The starting design was a nanobody of 125 residues, set against a DUF2835 domain-containing protein from Wenzhouxiangella sp. AB-CW3.

Target sequence: MPRYILDLDISAETYLSYYQGRAATVFAVDRQGRRLRFPAMALRNHITHTGIHGTFCLETDDNHRLVGFRRLKSSW

Starting nanobody: QVQLVESGGGVVQTGDSLMLSCTVSGHTSSILFIGWFRQTPRKQREFVAAIEWSTGSPIYGNSVKGRFTVSRDNAKNMVYLRMNSLKPEDTAVYFCAVLPRRGTVVWEPNNYAYWGQGTQVTVSS

The two are predicted to dock like this:
Amino acid sequence: MPRYILDLDISAETYLSYYQGRAATVFAVDRQGRRLRFPAMALRNHITHTGIHGTFCLETDDNHRLVGFRRLKSSW
Amino acid sequence: QVQLVESGGGVVQTGDSLMLSCTVSGHTSSILFIGWFRQTPRKQREFVAAIEWSTGSPIYGNSVKGRFTVSRDNAKNMVYLRMNSLKPEDTAVYFCAVLPRRGTVVWEPNNYAYWGQGTQVTVSS
């Protein structure tokens, strides 16, 4: 399965402006420069009072559907 | 450093078309995307569209998909936002900016740099 690494630094203010009350698609570029898109719903379980911060691994199936979205333990 | 200047704003009627330009100068090697954002006085900057600098490949925000087209002039270091079927809710100051880093989301304005000064678009009923 393809894996994509994202270093997210999204303010709570921006997340609420984009996500609130609509089905939104997040467009990203991973550490390798690969373009990807995923549903904004995937971010909701990682939101804090300061927003969404940290390094995440996104996994997709062969049809580019999200099958995993998890925070990586920072060892860097 | 990169400098961006927007132009082409103005006052138009509902249903009209308008084309904005973003003139790009300076050290373009750091550009991953050029993004278009818009802002009204009481709201946050909203992602409109972006174009990948190296490929010309576009990304659109949901509110403008099917109505707006972003493109790049390969010869002139210019990016265009063609806005069709304009509505009063498209009224805003439009900005272009550079996304210089990988590993992030395209719609997050805090990841963008070298913001232009903005150009006003006003759509009358």

Residues are numbered sequentially along each chain, not by an antibody scheme. All structures and binding changes were computed from predicted interfaces, and none was measured.

The nanobody's CDR3 lay along a target strand, pairing backbone to backbone with F27 and V29, and also reached target I10, T14 and the loop at R31 and Q32. CDR1 and CDR2 gathered around target R35, while the framework touched the helix bearing E13 and Y18. Each round changed the nanobody and compared it with the template, the best design so far.

## Round 1: F33E/E108Y

In the starting template, F33 packed against target V29 and R35, and E108 against target T14. The F33E/E108Y variant showed a large loss of predicted affinity. It could not be placed reliably on the target. Putting a charge beside the hydrophobic V29 may have been costly, though the tyrosine could also have been responsible.

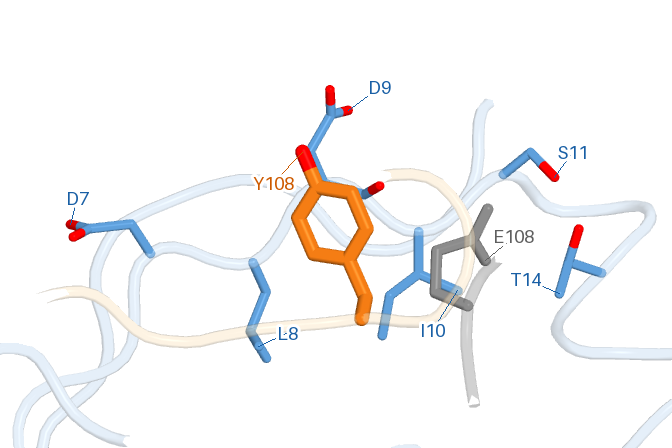
E108Y near target I10, S11 and T14, with the variant laid onto the earlier pose (old side chain gray, new orange, target blue). The close-ups each come from a single predicted structure, whose polar contacts are dashed; the text counts only contacts that most of the models share.

## Round 2: R102G/E108D

R102 rested on target R31, Q32 and G33 and hydrogen-bonded to the Q32 backbone, while E108 touched target T14. R102G/E108D was flagged as probably far looser than the template. No dependable pose emerged. Both side chains were shortened, and either may have lost its reach to the target.

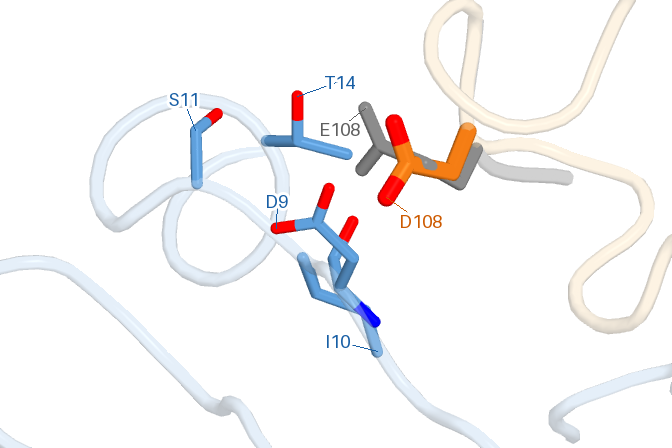
E108D beside target D9, I10, S11 and T14.

## Round 3: P100R/V106L

P100 had no lasting target contact; V106 paired with the backbone of target F27 and packed on F27 and A28. Following P100R/V106L, predicted binding was greatly enhanced, and this variant became the template.

L106 kept the same partners, and R100 made no stable contact. Nearby, R101 gained a hydrogen bond to the target D7 backbone, E108 gained one to the S11 backbone, and W107 reached target Y15. Leucine may have filled its site better, or removing proline may have let the loop settle.

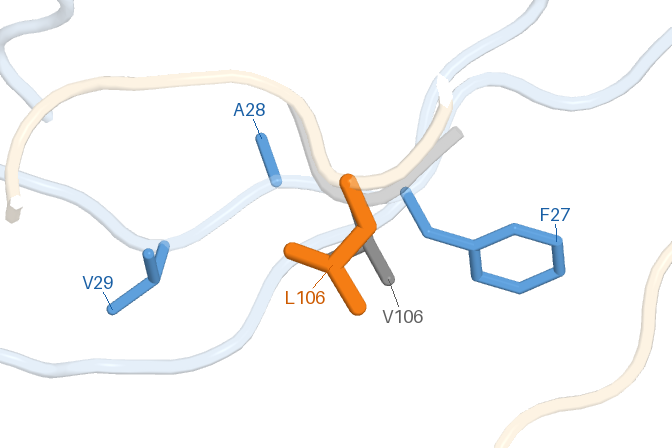
V106L against target F27, A28 and V29.

## Round 4: P58N/G103N

The backbone of P58 hydrogen-bonded to target R35, and that of G103 to target D7, V29 and D30. Per the model, P58N/G103N probably lowered affinity sharply. N103 kept the V29 and D30 bonds and pressed on D7 and R31, but N58 lost R35, as did neighboring I59. Crowding at 103 and a disturbed CDR2 were both plausible causes.

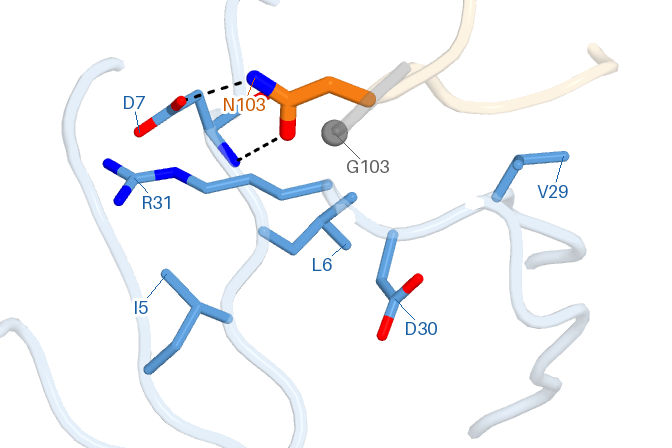
G103N among target D7, V29, D30 and R31.

## Round 5: R102D/V105P

R102 lay on the target's R31–G33 stretch, and V105 on target I10 and V26. The predicted grip of R102D/V105P loosened greatly, and its position on the target became uncertain. Proline lacks a backbone NH and may have distorted the paired strand, while aspartate reversed the charge at 102.

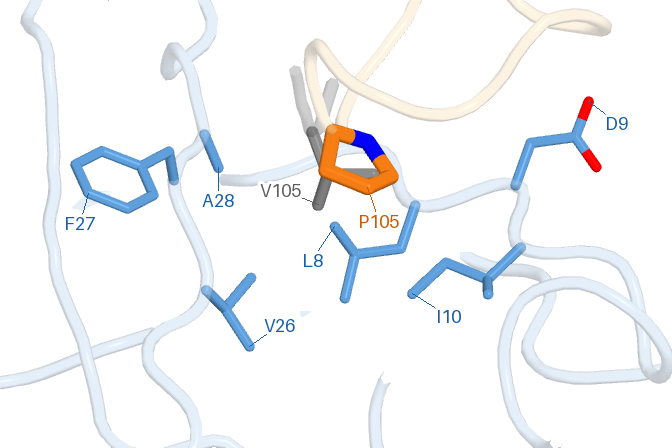
V105P near target I10, V26 and F27.

## Round 6: T104N/N111V

Consider T104N/N111V, in which T104 had shared backbone hydrogen bonding with target V29 and N111 had only grazed target D9. The pair tended to worsen modelled binding. N104 kept the pairing and added contacts with target L8 and D9, while V111 stayed peripheral. R101 lost target D7 and W107 lost Y15, suggesting a shift in the loop.

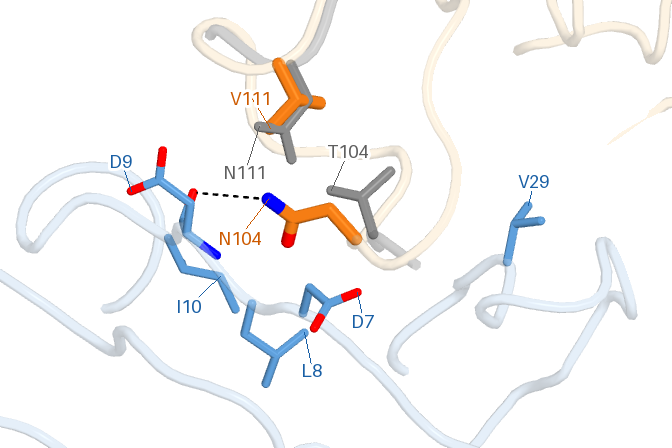
T104N/N111V near target L8, D9 and V29.

## Round 7: G103S

G103, with its backbone bonds to target D7, V29 and D30, was changed alone. G103S gave a loss of predicted affinity. Serine retained the V29 and D30 bonds and, like asparagine, pressed against D7 and R31, while contacts with target Y15 and Y18 disappeared elsewhere. Even a small side chain apparently fitted less well than none.

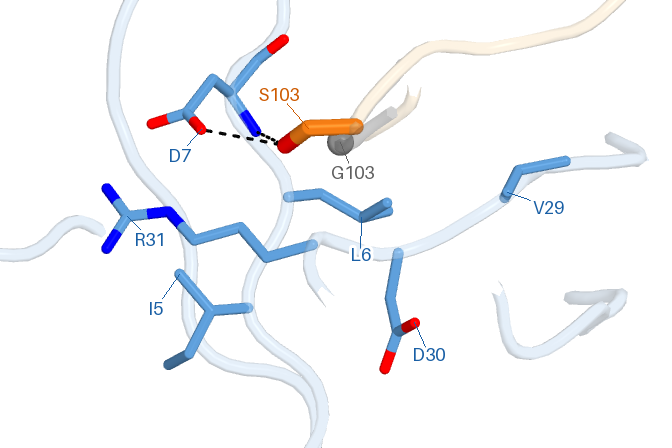
G103S among target D7, V29, D30 and R31.

## Round 8: F33I/R102N

F33 spanned target V29 and R35, and R102 covered target R31 through G33. F33I/R102N came out as probably looser than the template. I33 touched only V29, and N102 only R31, without the bond to Q32. Both smaller side chains covered less surface, which likely explained the decline.

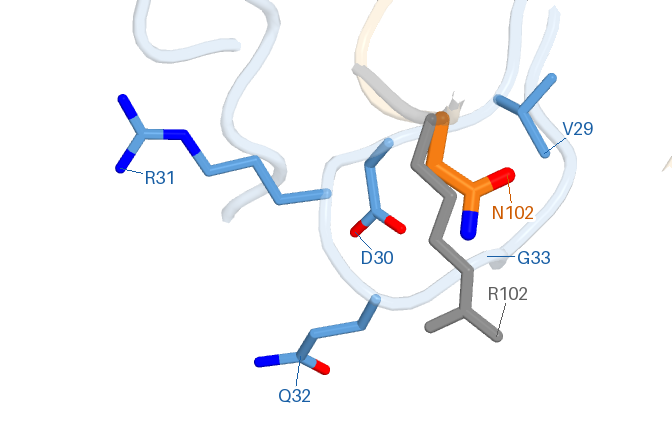
R102N beside target R31, Q32 and G33.

## Round 9: E108N

In this template, E108 packed on target I10 and T14 and hydrogen-bonded to S11 and T14. Following E108N, predicted binding was essentially unaltered, so the template stayed. N108 bonded to the target D9 backbone instead, and framework Q44 gained a bond to target E13, while E46 and R101 lost contacts. The gains and losses seemed to cancel.

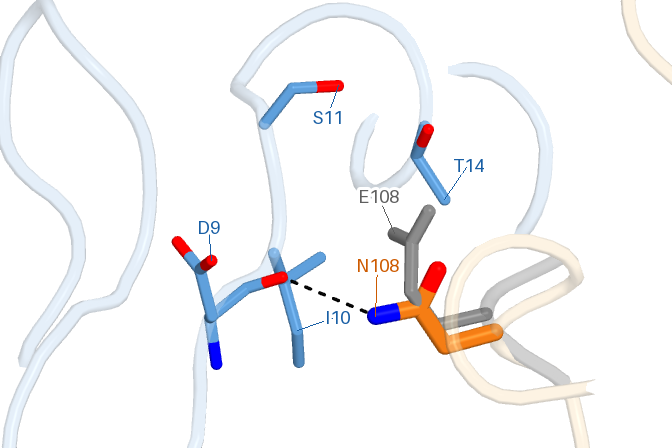
E108N beside target D9, I10, S11 and T14.

## Round 10: F33L/P58A

F33 packed on target V29 and R35, and the P58 backbone bonded to R35. According to the model, F33L/P58A probably lowered affinity. L33 merely brushed V29, and A58 hardly reached R35. A flat aromatic ring and a rigid proline may each have helped to hold this patch together.

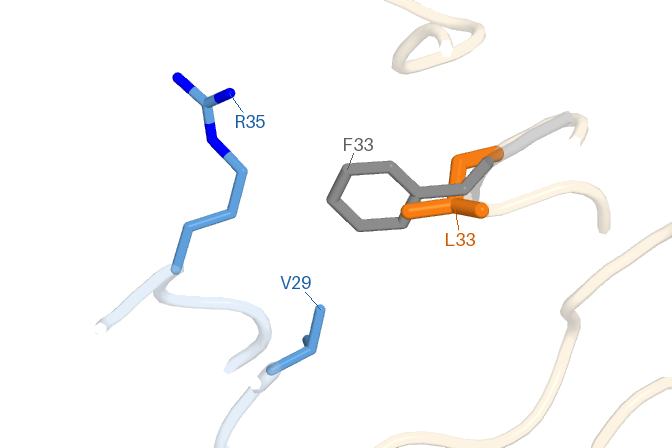
F33L near target V29 and R35.

## Round 11: E52R/G103L

E52 formed a salt bridge with target R35, and G103 bonded to the target backbone at D7, V29 and D30. The computed grip of E52R/G103L loosened severely, with no reliable pose. Arginine would confront R35 with a like charge, and leucine added bulk where even serine had been unfavorable. Either might have sufficed.

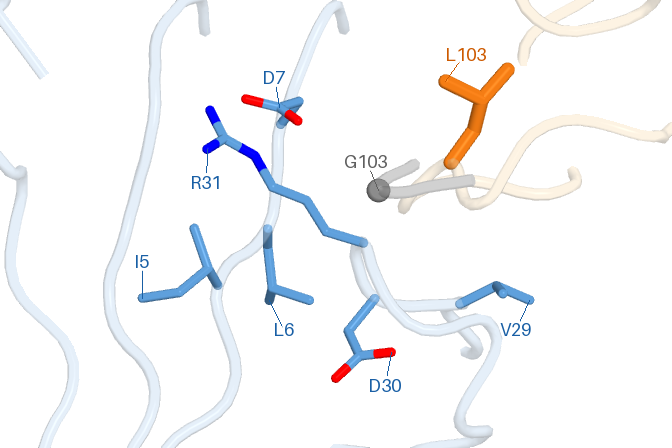
G103L among target D7, V29, D30 and R31.

## Round 12: W107Y

Consider W107Y, which replaced a tryptophan lying across target I10, T14, Y15, Y18 and V26. It tended to worsen predicted binding. Tyrosine packed instead on target Y18, Y19 and F27, and neighboring E108 lost I10. The ring seemed to need a different berth, at a cost that a new salt bridge from R101 to target D9 did not offset.

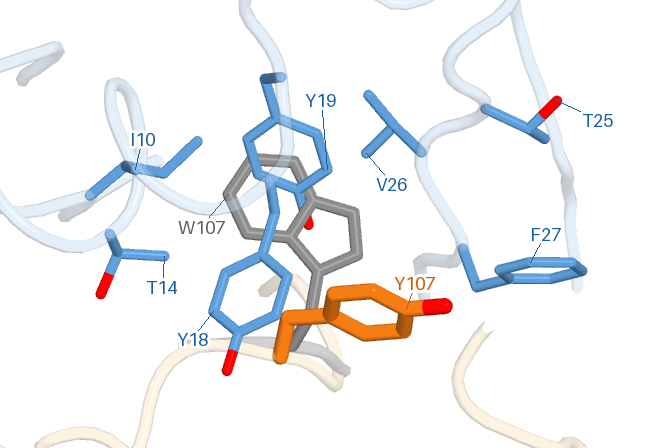
W107Y among target I10, T14, Y18, Y19 and F27.

## Round 13: P58I/L106S

P58 bonded through its backbone to target R35, while L106 paired with target F27 and packed on F27 and A28. P58I/L106S brought a large loss of predicted affinity and no settled pose. Serine presumably gave up hydrophobic packing along the strand, although the loss of proline may also have mattered.

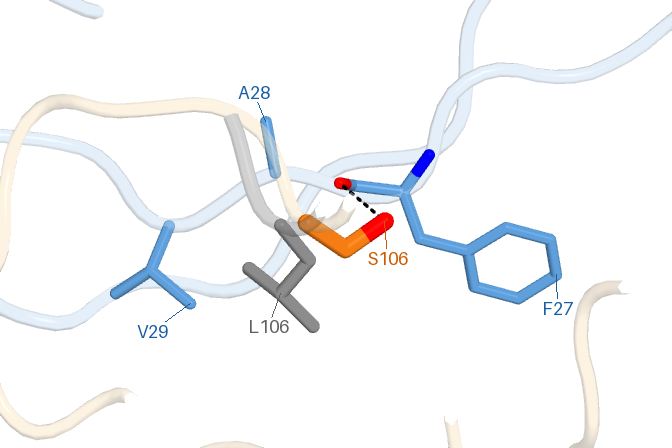
L106S against target F27, A28 and V29.

## Round 14: T104S/W107G

T104 paired with the backbone of target V29, and W107 covered target I10, T14, Y15, Y18 and V26. T104S/W107G was flagged as probably tighter than the template and replaced it.

S104 preserved the pairing, whereas G107 only skimmed target T14, Y18 and F27. The contacts did not explain the gain. Glycine may have eased strain in the loop, but its effect could not be separated from that of serine.

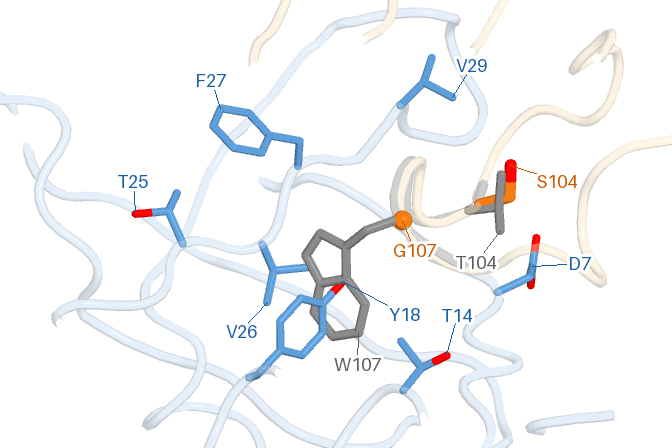
T104S/W107G near target T14, Y18, F27 and V29.

## Round 15: L106H

L106 now packed on target F27, A28 and V29, besides pairing with F27. Following L106H, predicted binding was greatly reduced. Histidine kept the pairing but left A28 and V29, hydrogen-bonding to target Y18 and Y19. Bonds from S57 to target R35, R102 to Q32 and G103 to D30 vanished. The polar ring apparently drew the interface out of alignment.

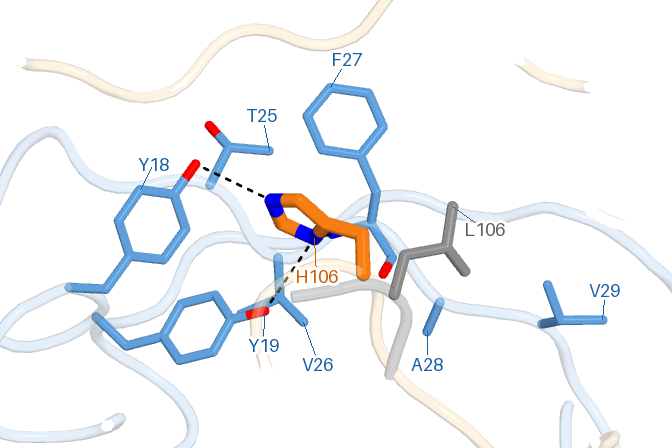
L106H among target Y18, Y19, F27 and V29.

## Round 16: V105I/L106F

V105 packed on target I10 and V26, and L106 on target F27 through V29. Per the model, V105I/L106F probably did not alter affinity, and the template was retained. Both new residues kept their predecessors' partners. Set beside histidine, phenylalanine suggested that hydrophobic character mattered more at 106 than exact shape.

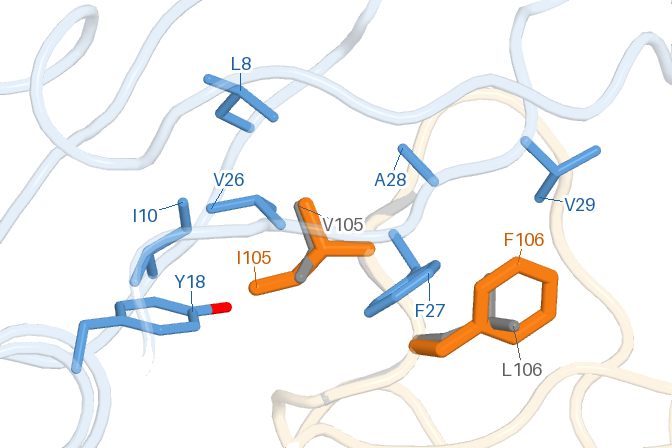
V105I/L106F against target I10, V26, F27, A28 and V29.

## Round 17: E108N

E108N was tried again, now alongside S104 and G107, where E108 packed on target I10 and hydrogen-bonded to S11 and T14. The variant's predicted grip tightened, and it became the template.

N108 bonded to the target D9 backbone and, unlike in round 9, retained I10. Framework Q44 gained bonds to target E13 and Y18, and E46 packed on Y18, although V105 lost I10. Without the tryptophan, the loop may have accommodated asparagine better, so a change's value could depend on its neighbors.

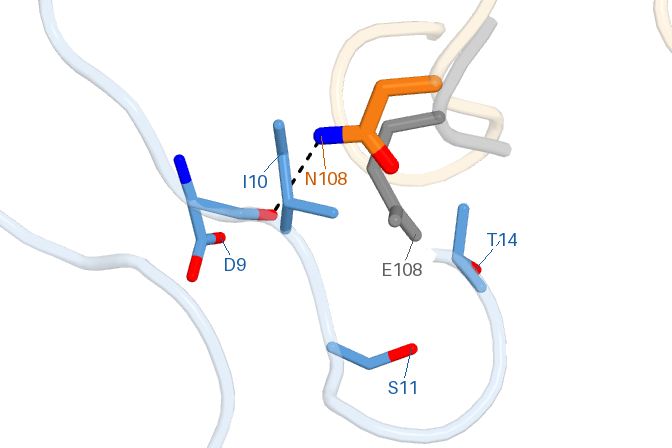
E108N near target D9, I10, S11 and T14.

## Round 18: S104G

Consider S104G, at a residue whose contact was its backbone pairing with target V29. It tended to worsen modelled binding markedly. G104 kept that pairing, so the contacts offered no explanation. Glycine's flexibility may have made the strand harder to hold in shape than with serine or threonine.

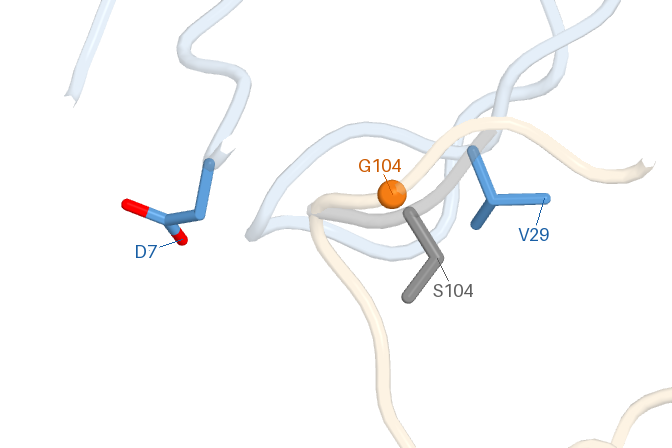
S104G near target D7 and V29.

## Round 19: R102F/G107L

R102 packed on target R31 through G33 and bonded to the Q32 backbone, while G107 lightly touched target Y19 and F27. R102F/G107L produced a large loss of predicted affinity. F102 kept the packing without the hydrogen bond. L107 packed on target Y18 and V26, but F33 and L106 both lost target V29. The missing bond or a displaced loop could have been responsible.

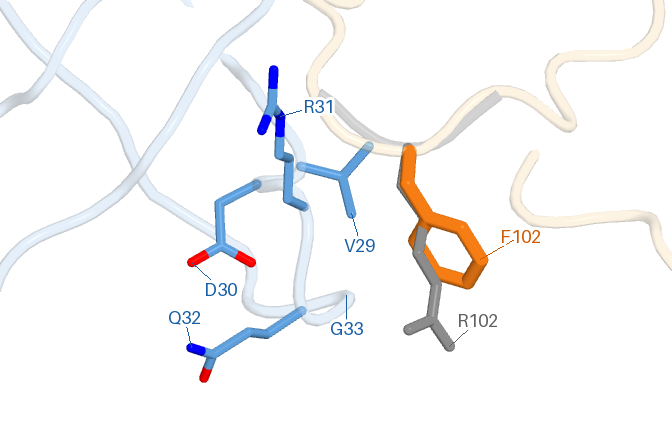
R102F beside target R31, Q32 and G33.

## What the predictions favor

The best design was the template from round 17, carrying P100R/T104S/V106L/W107G/E108N. It was predicted to bind far better than the start, with a confidently modelled interface.

Final nanobody: QVQLVESGGGVVQTGDSLMLSCTVSGHTSSILFIGWFRQTPRKQREFVAAIEWSTGSPIYGNSVKGRFTVSRDNAKNMVYLRMNSLKPEDTAVYFCAVLRRRGSVLGNPNNYAYWGQGTQVTVSS

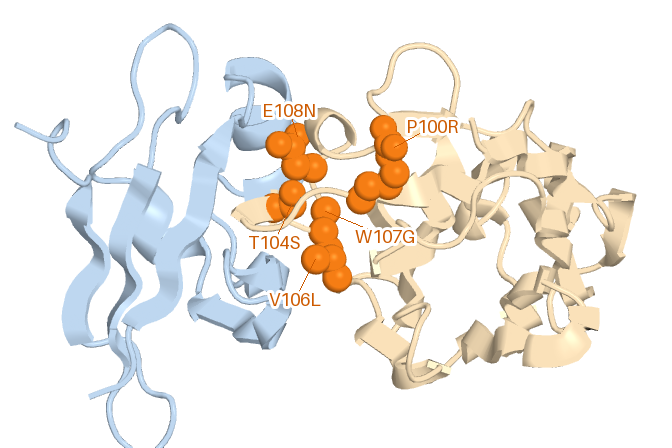
The final complex, with the target pale blue, the nanobody pale orange and side chains differing from the start as orange spheres.

The predictions favor a CDR3 that pairs with the target strand at F27 and V29. That means glycine at binder position 103, a small side chain such as serine at 104, and hydrophobic residues at 105 and 106. With serine at 104 and glycine at 107, they prefer asparagine at 108, bonding to the target D9 backbone.

They also support keeping R102 against target R31–G33, and F33, E52, S57, P58 and I59 around target R35, with framework Q44 and E46 meeting the helix. The evidence for R102, F33, E52 and P58 came only from paired changes, and the others were never varied.

The clearest things to avoid are a side chain at 103, glycine at 104 and a polar residue at 106. Extra contacts alone are a poor guide, since several variants gained them and still lost predicted affinity.